Substitutions in a nanobody designed against a Pelagibacterium response regulator

The target is a response regulator from Pelagibacterium, possibly a single domain of it: MNVHYLPADAPILIIDDEFLVLWMLQDELQRLGFRSIHTASNVDSSLALVNDREFSFAFLDVNLGEQKSFPIAKVLQERGIPFAFVTGYGRAGLEGKFEETAVLHKPVSRAAIDEVVAIAH

The starting binder is a nanobody, numbered sequentially along its chain: QVQLVESGGGLVQAGGSLRLSCAASGSDFRLILMGWYRQAPGKQRELVAVIQIDGTAIYADSVEGRSTISSDNAKNTVYLQLSSLKPEDTAVYYCNAFVSSLSGPGISDTYWGQGTQVTVSS

Predicted structure:
Amino acid sequence: MNVHYLPADAPILIIDDEFLVLWMLQDELQRLGFRSIHTASNVDSSLALVNDREFSFAFLDVNLGEQKSFPIAKVLQERGIPFAFVTGYGRAGLEGKFEETAVLHKPVSRAAIDEVVAIAH
Amino acid sequence: QVQLVESGGGLVQAGGSLRLSCAASGSDFRLILMGWYRQAPGKQRELVAVIQIDGTAIYADSVEGRSTISSDNAKNTVYLQLSSLKPEDTAVYYCNAFVSSLSGPGISDTYWGQGTQVTVSS
């Protein structure tokens, strides 16, 4: 089990169409010491970010308006980038996909964030 | 690029009130939400209150009933009214803004002010 923390300058991606959720997650990651936090609120801007640079971890809402975030998740899997889904509906919203990916339930607790970031190390 | 300038801090007697203000300025941004944090000596920075551009406000339990956050969206300015102040409220108060880029919609970023000192004497 790897328990080492990511470095403070490790780039983290947060994807959610709810700005308060983006802000809350970004705020907690800053408290954990991360200095490179990138946020996006739709599929197109998210794919542009992922195509433009590497990320060390990502948090993905399952639903981005009318679209699912699955195209983004597939790109992250193909590149070996660890990520967790953030959802109000648990694994049911994943439609049987991504069974080994961590899921955080909304509202997301500080402890849950700490756990998934530590595991990804 | 966004700059945040806080004002309204100072020395006040216990039981008194203060009104903090924070003005956002710059280019290529649209405010999503603004808020206030504080950091007391020897403590971690903590949330005080935030307000979204649509007027939705959230308050930390530590200031429940003793603070009111409001905004003037035409001036990109947020206000924090603190009342019934206690020596425990002594801290540096920081303005925070979450913004989106006008040139890259769907991308957001966070900005911080330099802080304003509030000192509550007994």
């Amino acid at each position: 089990m790897n328990v080492h923390y990511l470095p403070a300058d490790a780039p983290i991606l947060i994807i959610d169409d709810e700005f308060l959720v983006l802000w809350m997650l970004q705020d907690e990651l800053q408290r954990l010491g991360f200095r490179s936090i990138h946020t996006a609120s739709n599929v197109d801007s998210s794919l542009a970010l992922v195509n433009d640079r590497e990320f060390s971890f990502a948090f993905l809402d399952v639903n981005l308006g009318e679209q699912k975030s699955f195209p983004i998740a597939k790109v992250l899997q193909e590149r070996g980038i660890p990520f967790a889904f953030v959802t109000g509906y648990g694994r049911a919203g994943l439609e049987g996909k991504f069974e080994e990916t961590a899921v955080l339930h909304k509202p997301v607790s500080r402890a849950a964030i700490d756990e998934v970031v530590a595991i990804a190390h | 690029q966004v700059q945040l300038v806080e004002s309204g801090g100072g020395l006040v007697q216990a039981g008194g009130s203060l009104r903090l203000s924070c003005a956002a300025s710059g280019s290529d941004f649209r405010l999503i939400l603004m808020g206030w944090y504080r950091q007391a000596p020897g403590k971690q920075r903590e949330l005080v209150a935030v307000i979204q551009i649509d007027g939705t406000a959230i308050y930390a339990d530590s200031v429940e009933g003793r603070s009111t956050i409001s905004s003037d969206n035409a001036k990109n300015t947020v206000y924090l009214q603190l009342s019934s102040l206690k020596p425990e409220d002594t801290a540096v108060y920081y303005c925070n803004a979450f913004v989106s880029s006008l040139s890259g919609p769907g991308i957001s970023d966070t900005y911080w002010g330099q802080g304003t000192q509030v000192t509550v004497s007994s």

All structures and outcomes here are computed predictions, untested by experiment.

Q: The first mutant changes the binder's leucine 33 to proline and serine 108 to alanine. Leu33, in CDR1, rests against the target's Trp23, and the backbone of Ser108, in CDR3, hydrogen-bonds to the target's Thr39. How does it compare with the starting design?

A: Predicted binding is greatly reduced, and the starting design remains the incumbent, the best so far. No reliable bound structure emerges. Proline may distort CDR1, but the two substitutions cannot be judged separately.

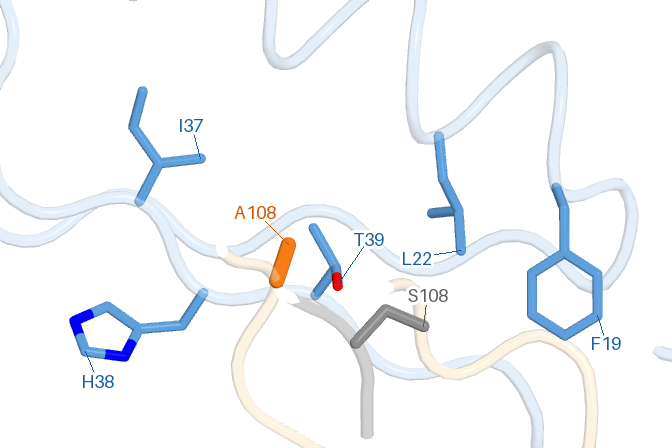
Serine 108 to alanine, overlaid on the earlier pose near the target's Phe19, Leu22 and Thr39, with the old side chain gray, the new one orange and target residues blue. Dashes in these pictures mark polar contacts in a single prediction; some don't hold up in repeat predictions, and the text doesn't count them.

Q: What if serine 108, with its backbone bond to the target's Thr39, changes to isoleucine?

A: Predicted binding is improved, and this mutant becomes the incumbent. Ile108 keeps that bond, adds a backbone-to-backbone one with Thr39, and lays its side chain against the target's Phe19 and Thr39. The binder's Phe98 trades contact with Phe19 for the target's Gln26. Isoleucine probably covers nonpolar surface that serine leaves open, and its preference for an extended backbone may help it pair with the strand carrying Thr39.

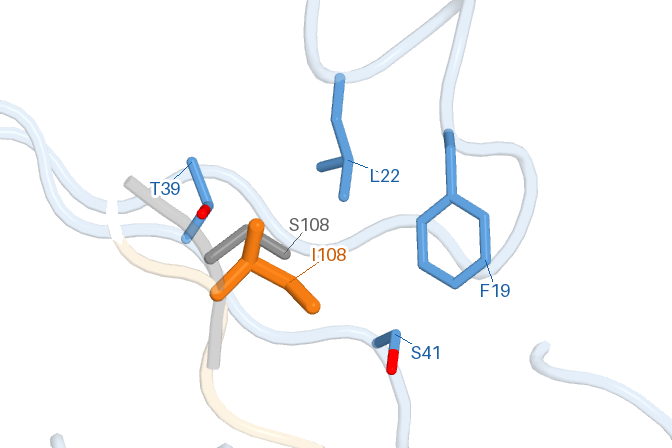
Serine 108 to isoleucine, beside the target's Phe19, Leu22, Thr39 and Ser41.

Q: The binder's Leu33 and its CDR2 residue Val50 both touch the target's Trp23. What comes of changing leucine 33 to isoleucine and valine 50 to tyrosine?

A: The predicted loss is large, and neither is kept. The binder cannot be placed with confidence. Tyrosine adds much more bulk and may crowd Trp23, though this pair does not isolate its effect.

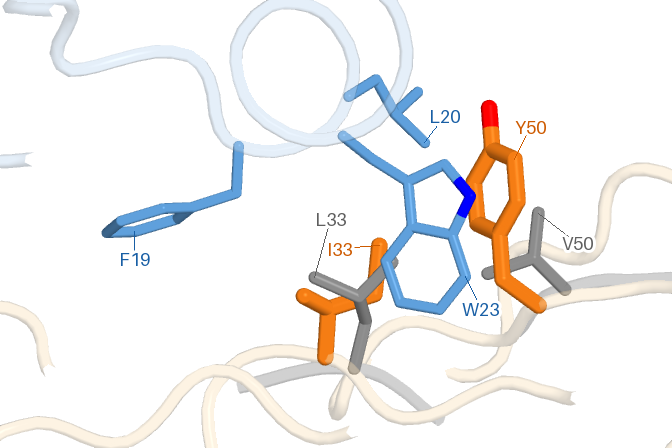
Leucine 33 to isoleucine and valine 50 to tyrosine, with the target's Phe19, Leu20 and Trp23.

Q: In CDR3, the backbone of Gly106 hydrogen-bonds with the target's Ser41, a loop residue. How does glycine 106 to arginine fare?

A: It is predicted to bind worse, so glycine stays. The backbone of Arg106 bonds to the target's Ser45 instead of Ser41, and the binder's Ile108 picks up the target's Ala40. Glycine's flexibility may be what lets CDR3 meet Ser41.

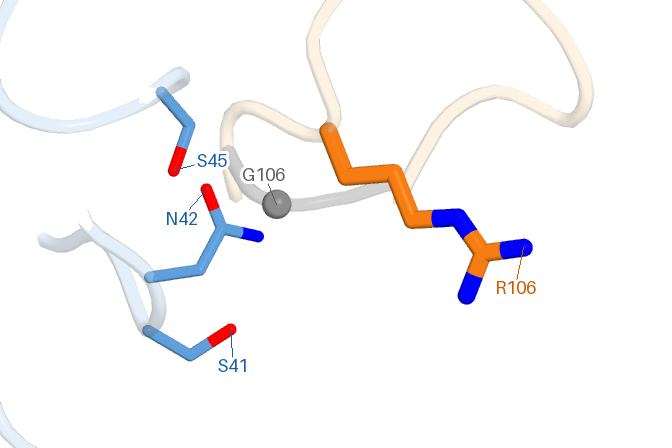
Glycine 106 to arginine, near the target's Ser41, Asn42 and Ser45.

Q: The binder's Val50 sits against the target's Trp23. What is the effect of valine 50 to isoleucine?

A: Predicted binding is essentially unchanged, and the incumbent stands. Ile50 touches the same tryptophan, so the extra carbon seems to fit without adding anything useful.

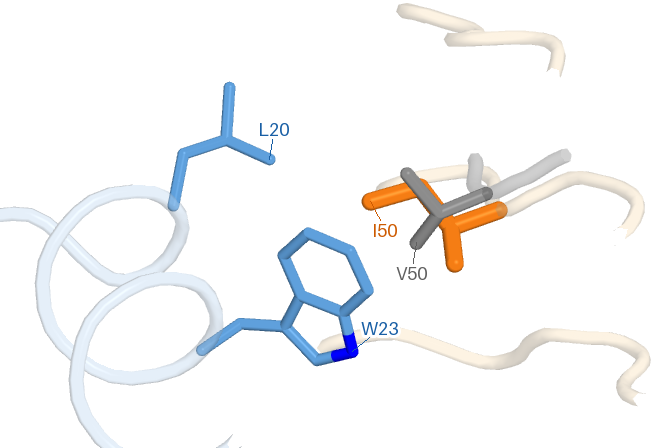
Valine 50 to isoleucine, next to the target's Leu20 and Trp23.

Q: What does leucine 33 to tryptophan do to the binder, given that Leu33 lies against the target's Trp23?

A: This mutant is predicted to bind far worse and is dropped. Its bound position is uncertain. Aromatic rings can stack well, but the space beside Trp23 is probably too tight for a second tryptophan.

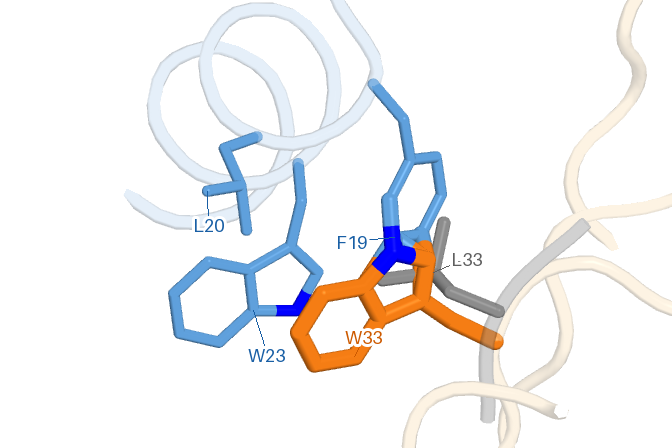
Leucine 33 to tryptophan, with the target's Phe19, Leu20 and Trp23.

Q: Take leucine 33 to tyrosine together with proline 105 to tryptophan. Leu33 contacts the target's Trp23, while Pro105, in CDR3, only grazes the target's Ser41. What follows?

A: A large predicted loss follows, and the incumbent holds. There is no dependable structure to inspect. The result fits the idea that large rings crowd position 33, but replacing Pro105 could also disturb CDR3.

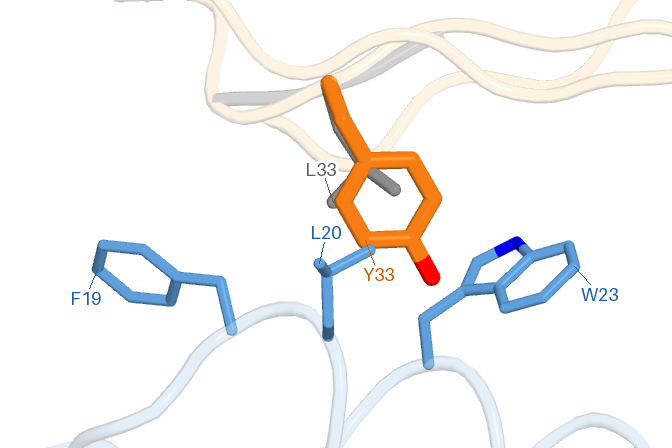
Leucine 33 to tyrosine, overlaid on the earlier pose by the target's Phe19, Leu20 and Trp23.

Q: Phe98, in CDR3, touches Leu22, Trp23 and Gln26 on a helix of the target. How does phenylalanine 98 to aspartate compare?

A: Predicted binding is sharply reduced, so aspartate is rejected. No trustworthy complex is obtained. The substitution likely removes nonpolar cover from Leu22 and Trp23 and puts a charge where shedding water is costly.

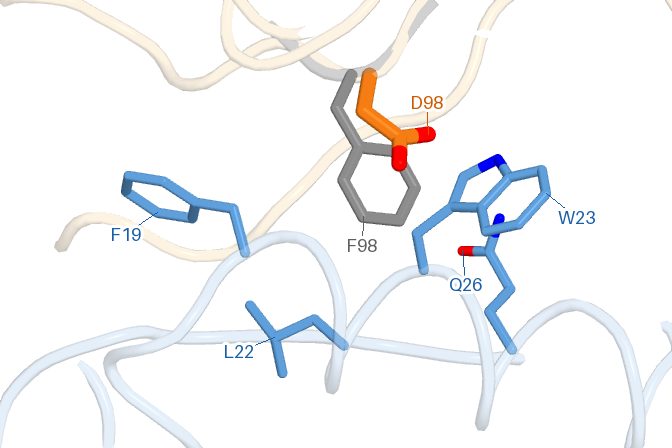
Phenylalanine 98 to aspartate, overlaid on the earlier pose near the target's Leu22, Trp23 and Gln26.

Q: How does phenylalanine 98 to methionine fare, replacing the same ring against the target's Leu22, Trp23 and Gln26?

A: There is a predicted gain, and the Met98 mutant takes over as incumbent. Methionine keeps Leu22 and Trp23 but lets go of Gln26, and the binder's framework residue Tyr37 stops pressing against Trp23. The contacts alone do not explain the gain. A flexible nonpolar chain may simply fit here better than a rigid ring.

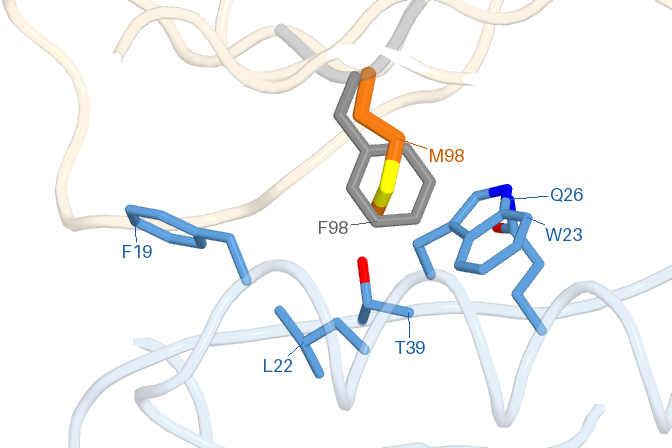
Phenylalanine 98 to methionine, among the target's Phe19, Leu22, Trp23 and Gln26.

Q: Ile107, in CDR3, leans on the target's helical residues Ser45 and Leu49. What happens with isoleucine 107 to proline?

A: Predicted binding falls steeply, and isoleucine stays. Pro107 only brushes the target's Thr39 and Ser45 and misses Leu49, while the binder's Gly106 loses its hydrogen bonds to the target's Ser41. Proline probably both shortens the nonpolar reach and forces the neighbouring backbone out of position.

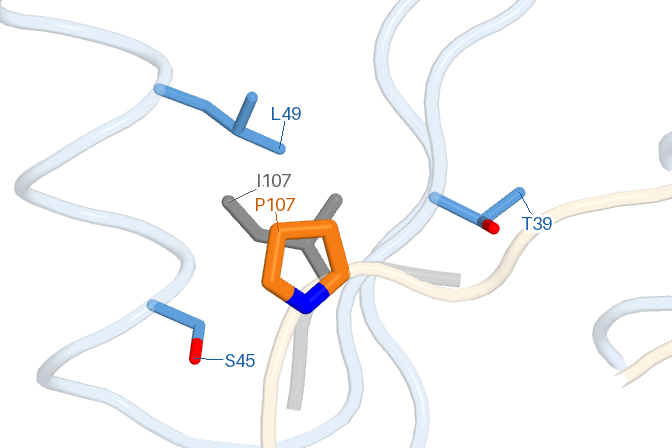
Isoleucine 107 to proline, with the target's Thr39, Ser45 and Leu49.

Q: The binder's Leu33 touches the target's Trp23, and its Ile107 touches Ser45 and Leu49. What results from leucine 33 to isoleucine plus isoleucine 107 to valine?

A: The mutant is predicted to bind worse and is set aside. Ile33 reaches the target's Phe19 and Leu20 as well as Trp23, and Val107 retains Ser45 and Leu49. The binder's Ile108 gains the target's Ala40, but Gly106 loses its bonds to Ser41. The shorter valine may let CDR3 shift, although neither substitution is tested alone.

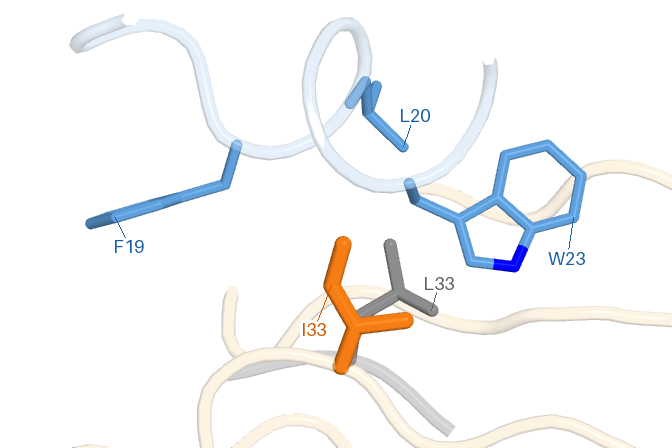
Leucine 33 to isoleucine, beside the target's Phe19, Leu20 and Trp23.

Q: Thr110, in CDR3, hydrogen-bonds to the target's Gln26. What is predicted for threonine 110 to proline?

A: Predicted binding is much reduced, and threonine is retained. Pro110 makes only glancing contact with Gln26, and the hydrogen bond is gone. Proline has neither a hydroxyl nor a backbone NH to offer, and its ring may also bend the loop unfavorably.

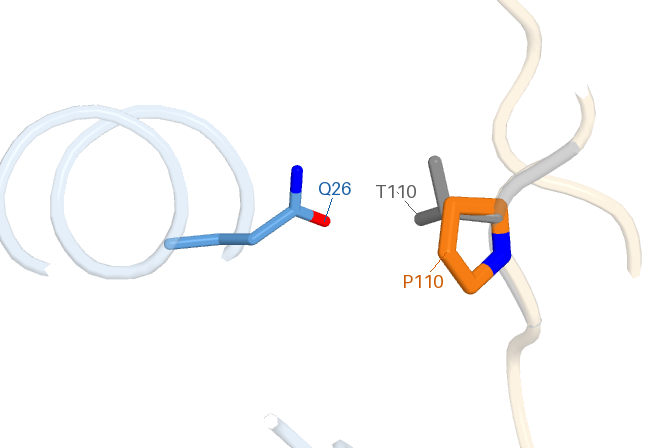
Threonine 110 to proline, next to the target's Gln26.

Q: In CDR1, Ile32 touches the target's Phe19 and Leu33 touches its Trp23. How do isoleucine 32 to histidine and leucine 33 to isoleucine fare together?

A: This mutant is predicted to bind better, and both substitutions pass into the new incumbent. His32 stays against Phe19, Ile33 spans the target's Phe19, Leu20 and Trp23, and the binder's Gln52, in CDR2, gains a hydrogen bond to the backbone of Leu20. Wider coverage of this nonpolar patch may help, as may histidine's ring meeting Phe19. The credit belongs to the pair, since Ile33 also appears in mutants with predicted losses and His32 is never tried alone.

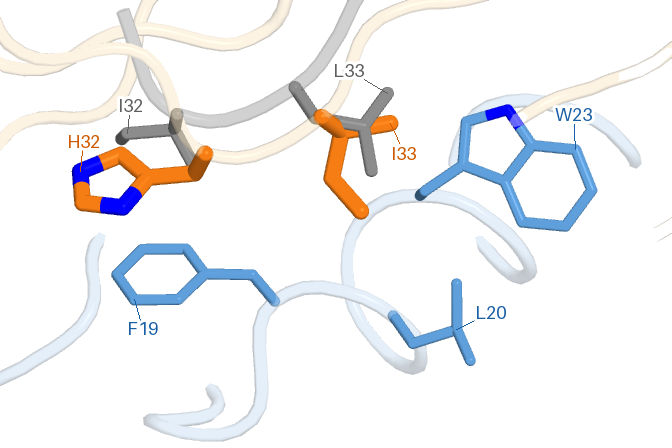
Isoleucine 32 to histidine and leucine 33 to isoleucine, with the target's Phe19, Leu20 and Trp23.

Q: Ile58, in CDR2, touches the target's Leu20 and Trp23. The binder's Ile108 now contacts the target's Phe19, Leu22, Thr39 and Ser41, and hydrogen-bonds to Thr39 through its backbone. What about isoleucine 58 to glutamate with isoleucine 108 to arginine?

A: The pair brings a large predicted loss and is discarded. The binding arrangement is left unresolved. Both substitutions put a charge against largely nonpolar surface, so either or both could be responsible.

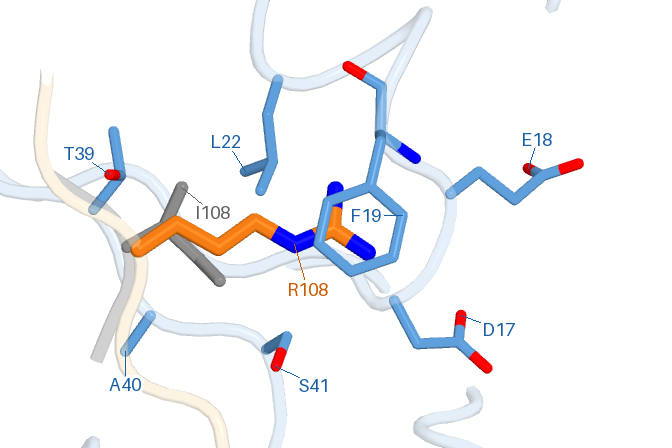
Isoleucine 108 to arginine, overlaid on the earlier pose near the target's Phe19, Leu22, Thr39 and Ser41.

Q: With the binder's Ile107 resting on the target's Ser45 and Leu49, what does isoleucine 107 to threonine do?

A: Predicted binding is reduced, leaving the incumbent in place. Thr107 keeps Leu49 but not Ser45. The binder's Gly106 loses its backbone-to-backbone bond with the target's Ser41, and Ile108 loses the target's Leu22. That Ser41 bond also disappears in the proline and valine mutants, suggesting that a full-sized isoleucine holds this stretch of CDR3 in position.

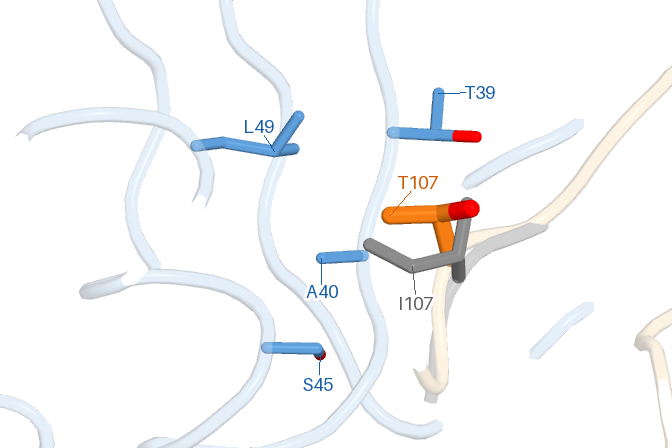
Isoleucine 107 to threonine, near the target's Thr39, Ala40, Ser45 and Leu49.

Q: The binder's Val50 still touches the target's Trp23. How does valine 50 to isoleucine fare now that positions 32, 33 and 98 have changed?

A: Again predicted binding is about the same, and valine stays. Ile50 keeps the Trp23 contact, while the binder's Gln52 loses its bond to the backbone of the target's Leu20. That bond therefore seems dispensable.

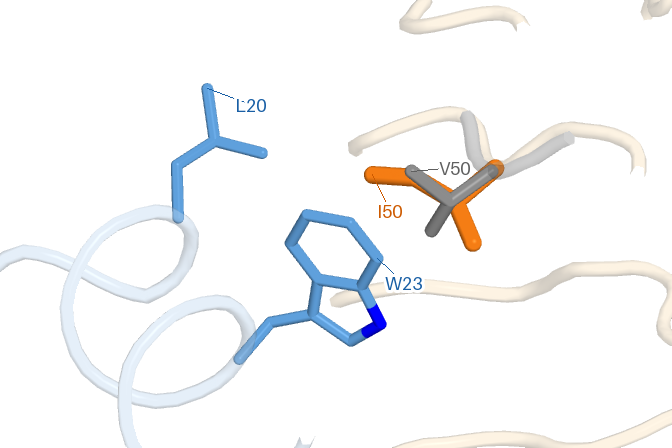
Valine 50 to isoleucine, with the target's Leu20 and Trp23.

Q: The binder's Ile58 lies against the target's Leu20 and Trp23. What is the effect of isoleucine 58 to valine?

A: There is no clear predicted gain or loss, so the incumbent remains. Val58 touches Trp23 but no longer Leu20, which suggests that reaching Leu20 from here matters little.

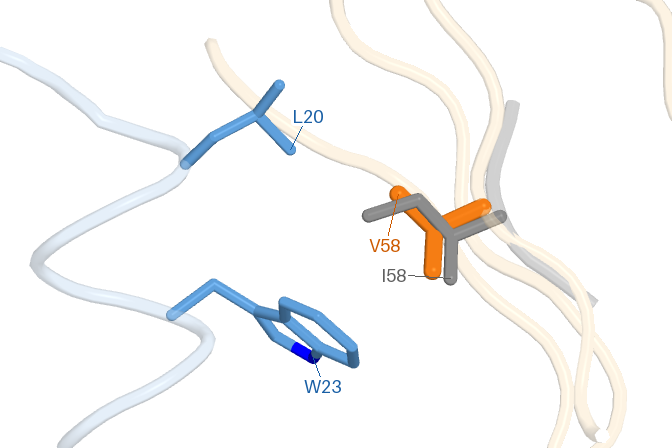
Isoleucine 58 to valine, beside the target's Leu20 and Trp23.

Q: Ala57, in CDR2, has no consistent contact with the target. What comes of alanine 57 to threonine?

A: Predicted binding is effectively unchanged, and alanine is kept. Thr57 finds no steady partner either, probably because this side chain lies outside the interface.

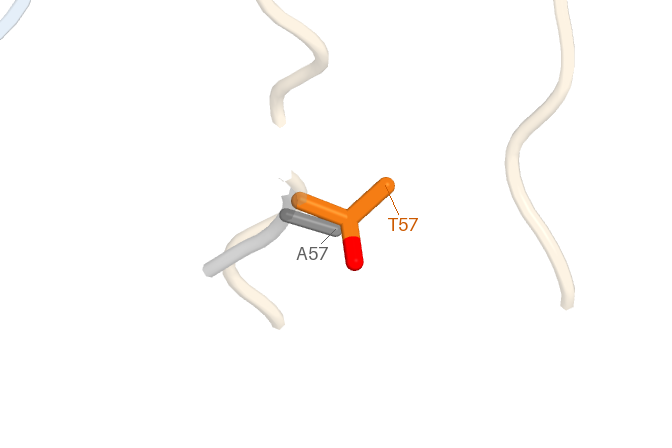
Alanine 57 to threonine, with no target residue close enough to be drawn.

The best design overall carries isoleucine 32 to histidine, leucine 33 to isoleucine, phenylalanine 98 to methionine and serine 108 to isoleucine. It is predicted to bind far better than the starting design, with a confidently modelled interface.

Its sequence is: QVQLVESGGGLVQAGGSLRLSCAASGSDFRLHIMGWYRQAPGKQRELVAVIQIDGTAIYADSVEGRSTISSDNAKNTVYLQLSSLKPEDTAVYYCNAMVSSLSGPGIIDTYWGQGTQVTVSS

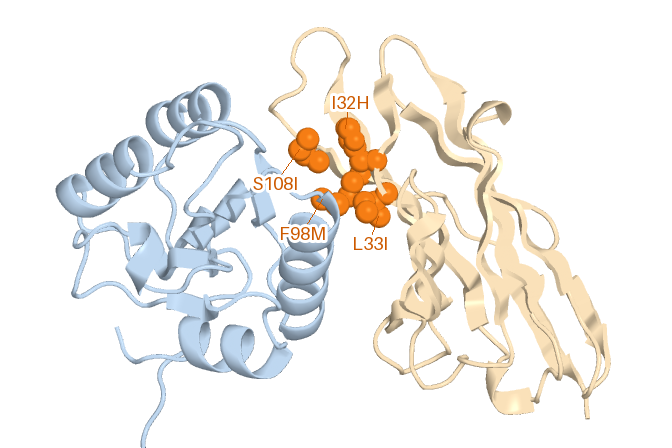
The final complex, with the target pale blue, the binder pale orange and the side chains that differ from the start as orange spheres.

The predictions favor a binder that covers the target's helical patch of Phe19, Leu20, Leu22 and Trp23 with mostly medium-sized nonpolar side chains. Trp23 is the centre, surrounded by the binder's Ile33, Leu47, Val50, Ile58 and Met98, while Tyr37 hydrogen-bonds to it and to the target's Asp27. Methionine is preferred to phenylalanine at 98, His32 and Ile33 are favored as a pair, and valine or isoleucine serves at 50 and 58.

Along CDR3, the predictions favor glycine at 106 for backbone bonds to the target's Ser41, isoleucine at 107 against Ser45 and Leu49, isoleucine at 108 bridging Phe19 and Thr39, and threonine at 110 bonding to Gln26.

They argue against tryptophan at 33, aspartate at 98, arginine at 106, threonine at 107, and proline at 107 or 110. Proline at 33, tyrosine at 33 or 50, tryptophan at 105, valine at 107 and charges at 58 or 108 are also suspect, though each is seen only alongside another substitution.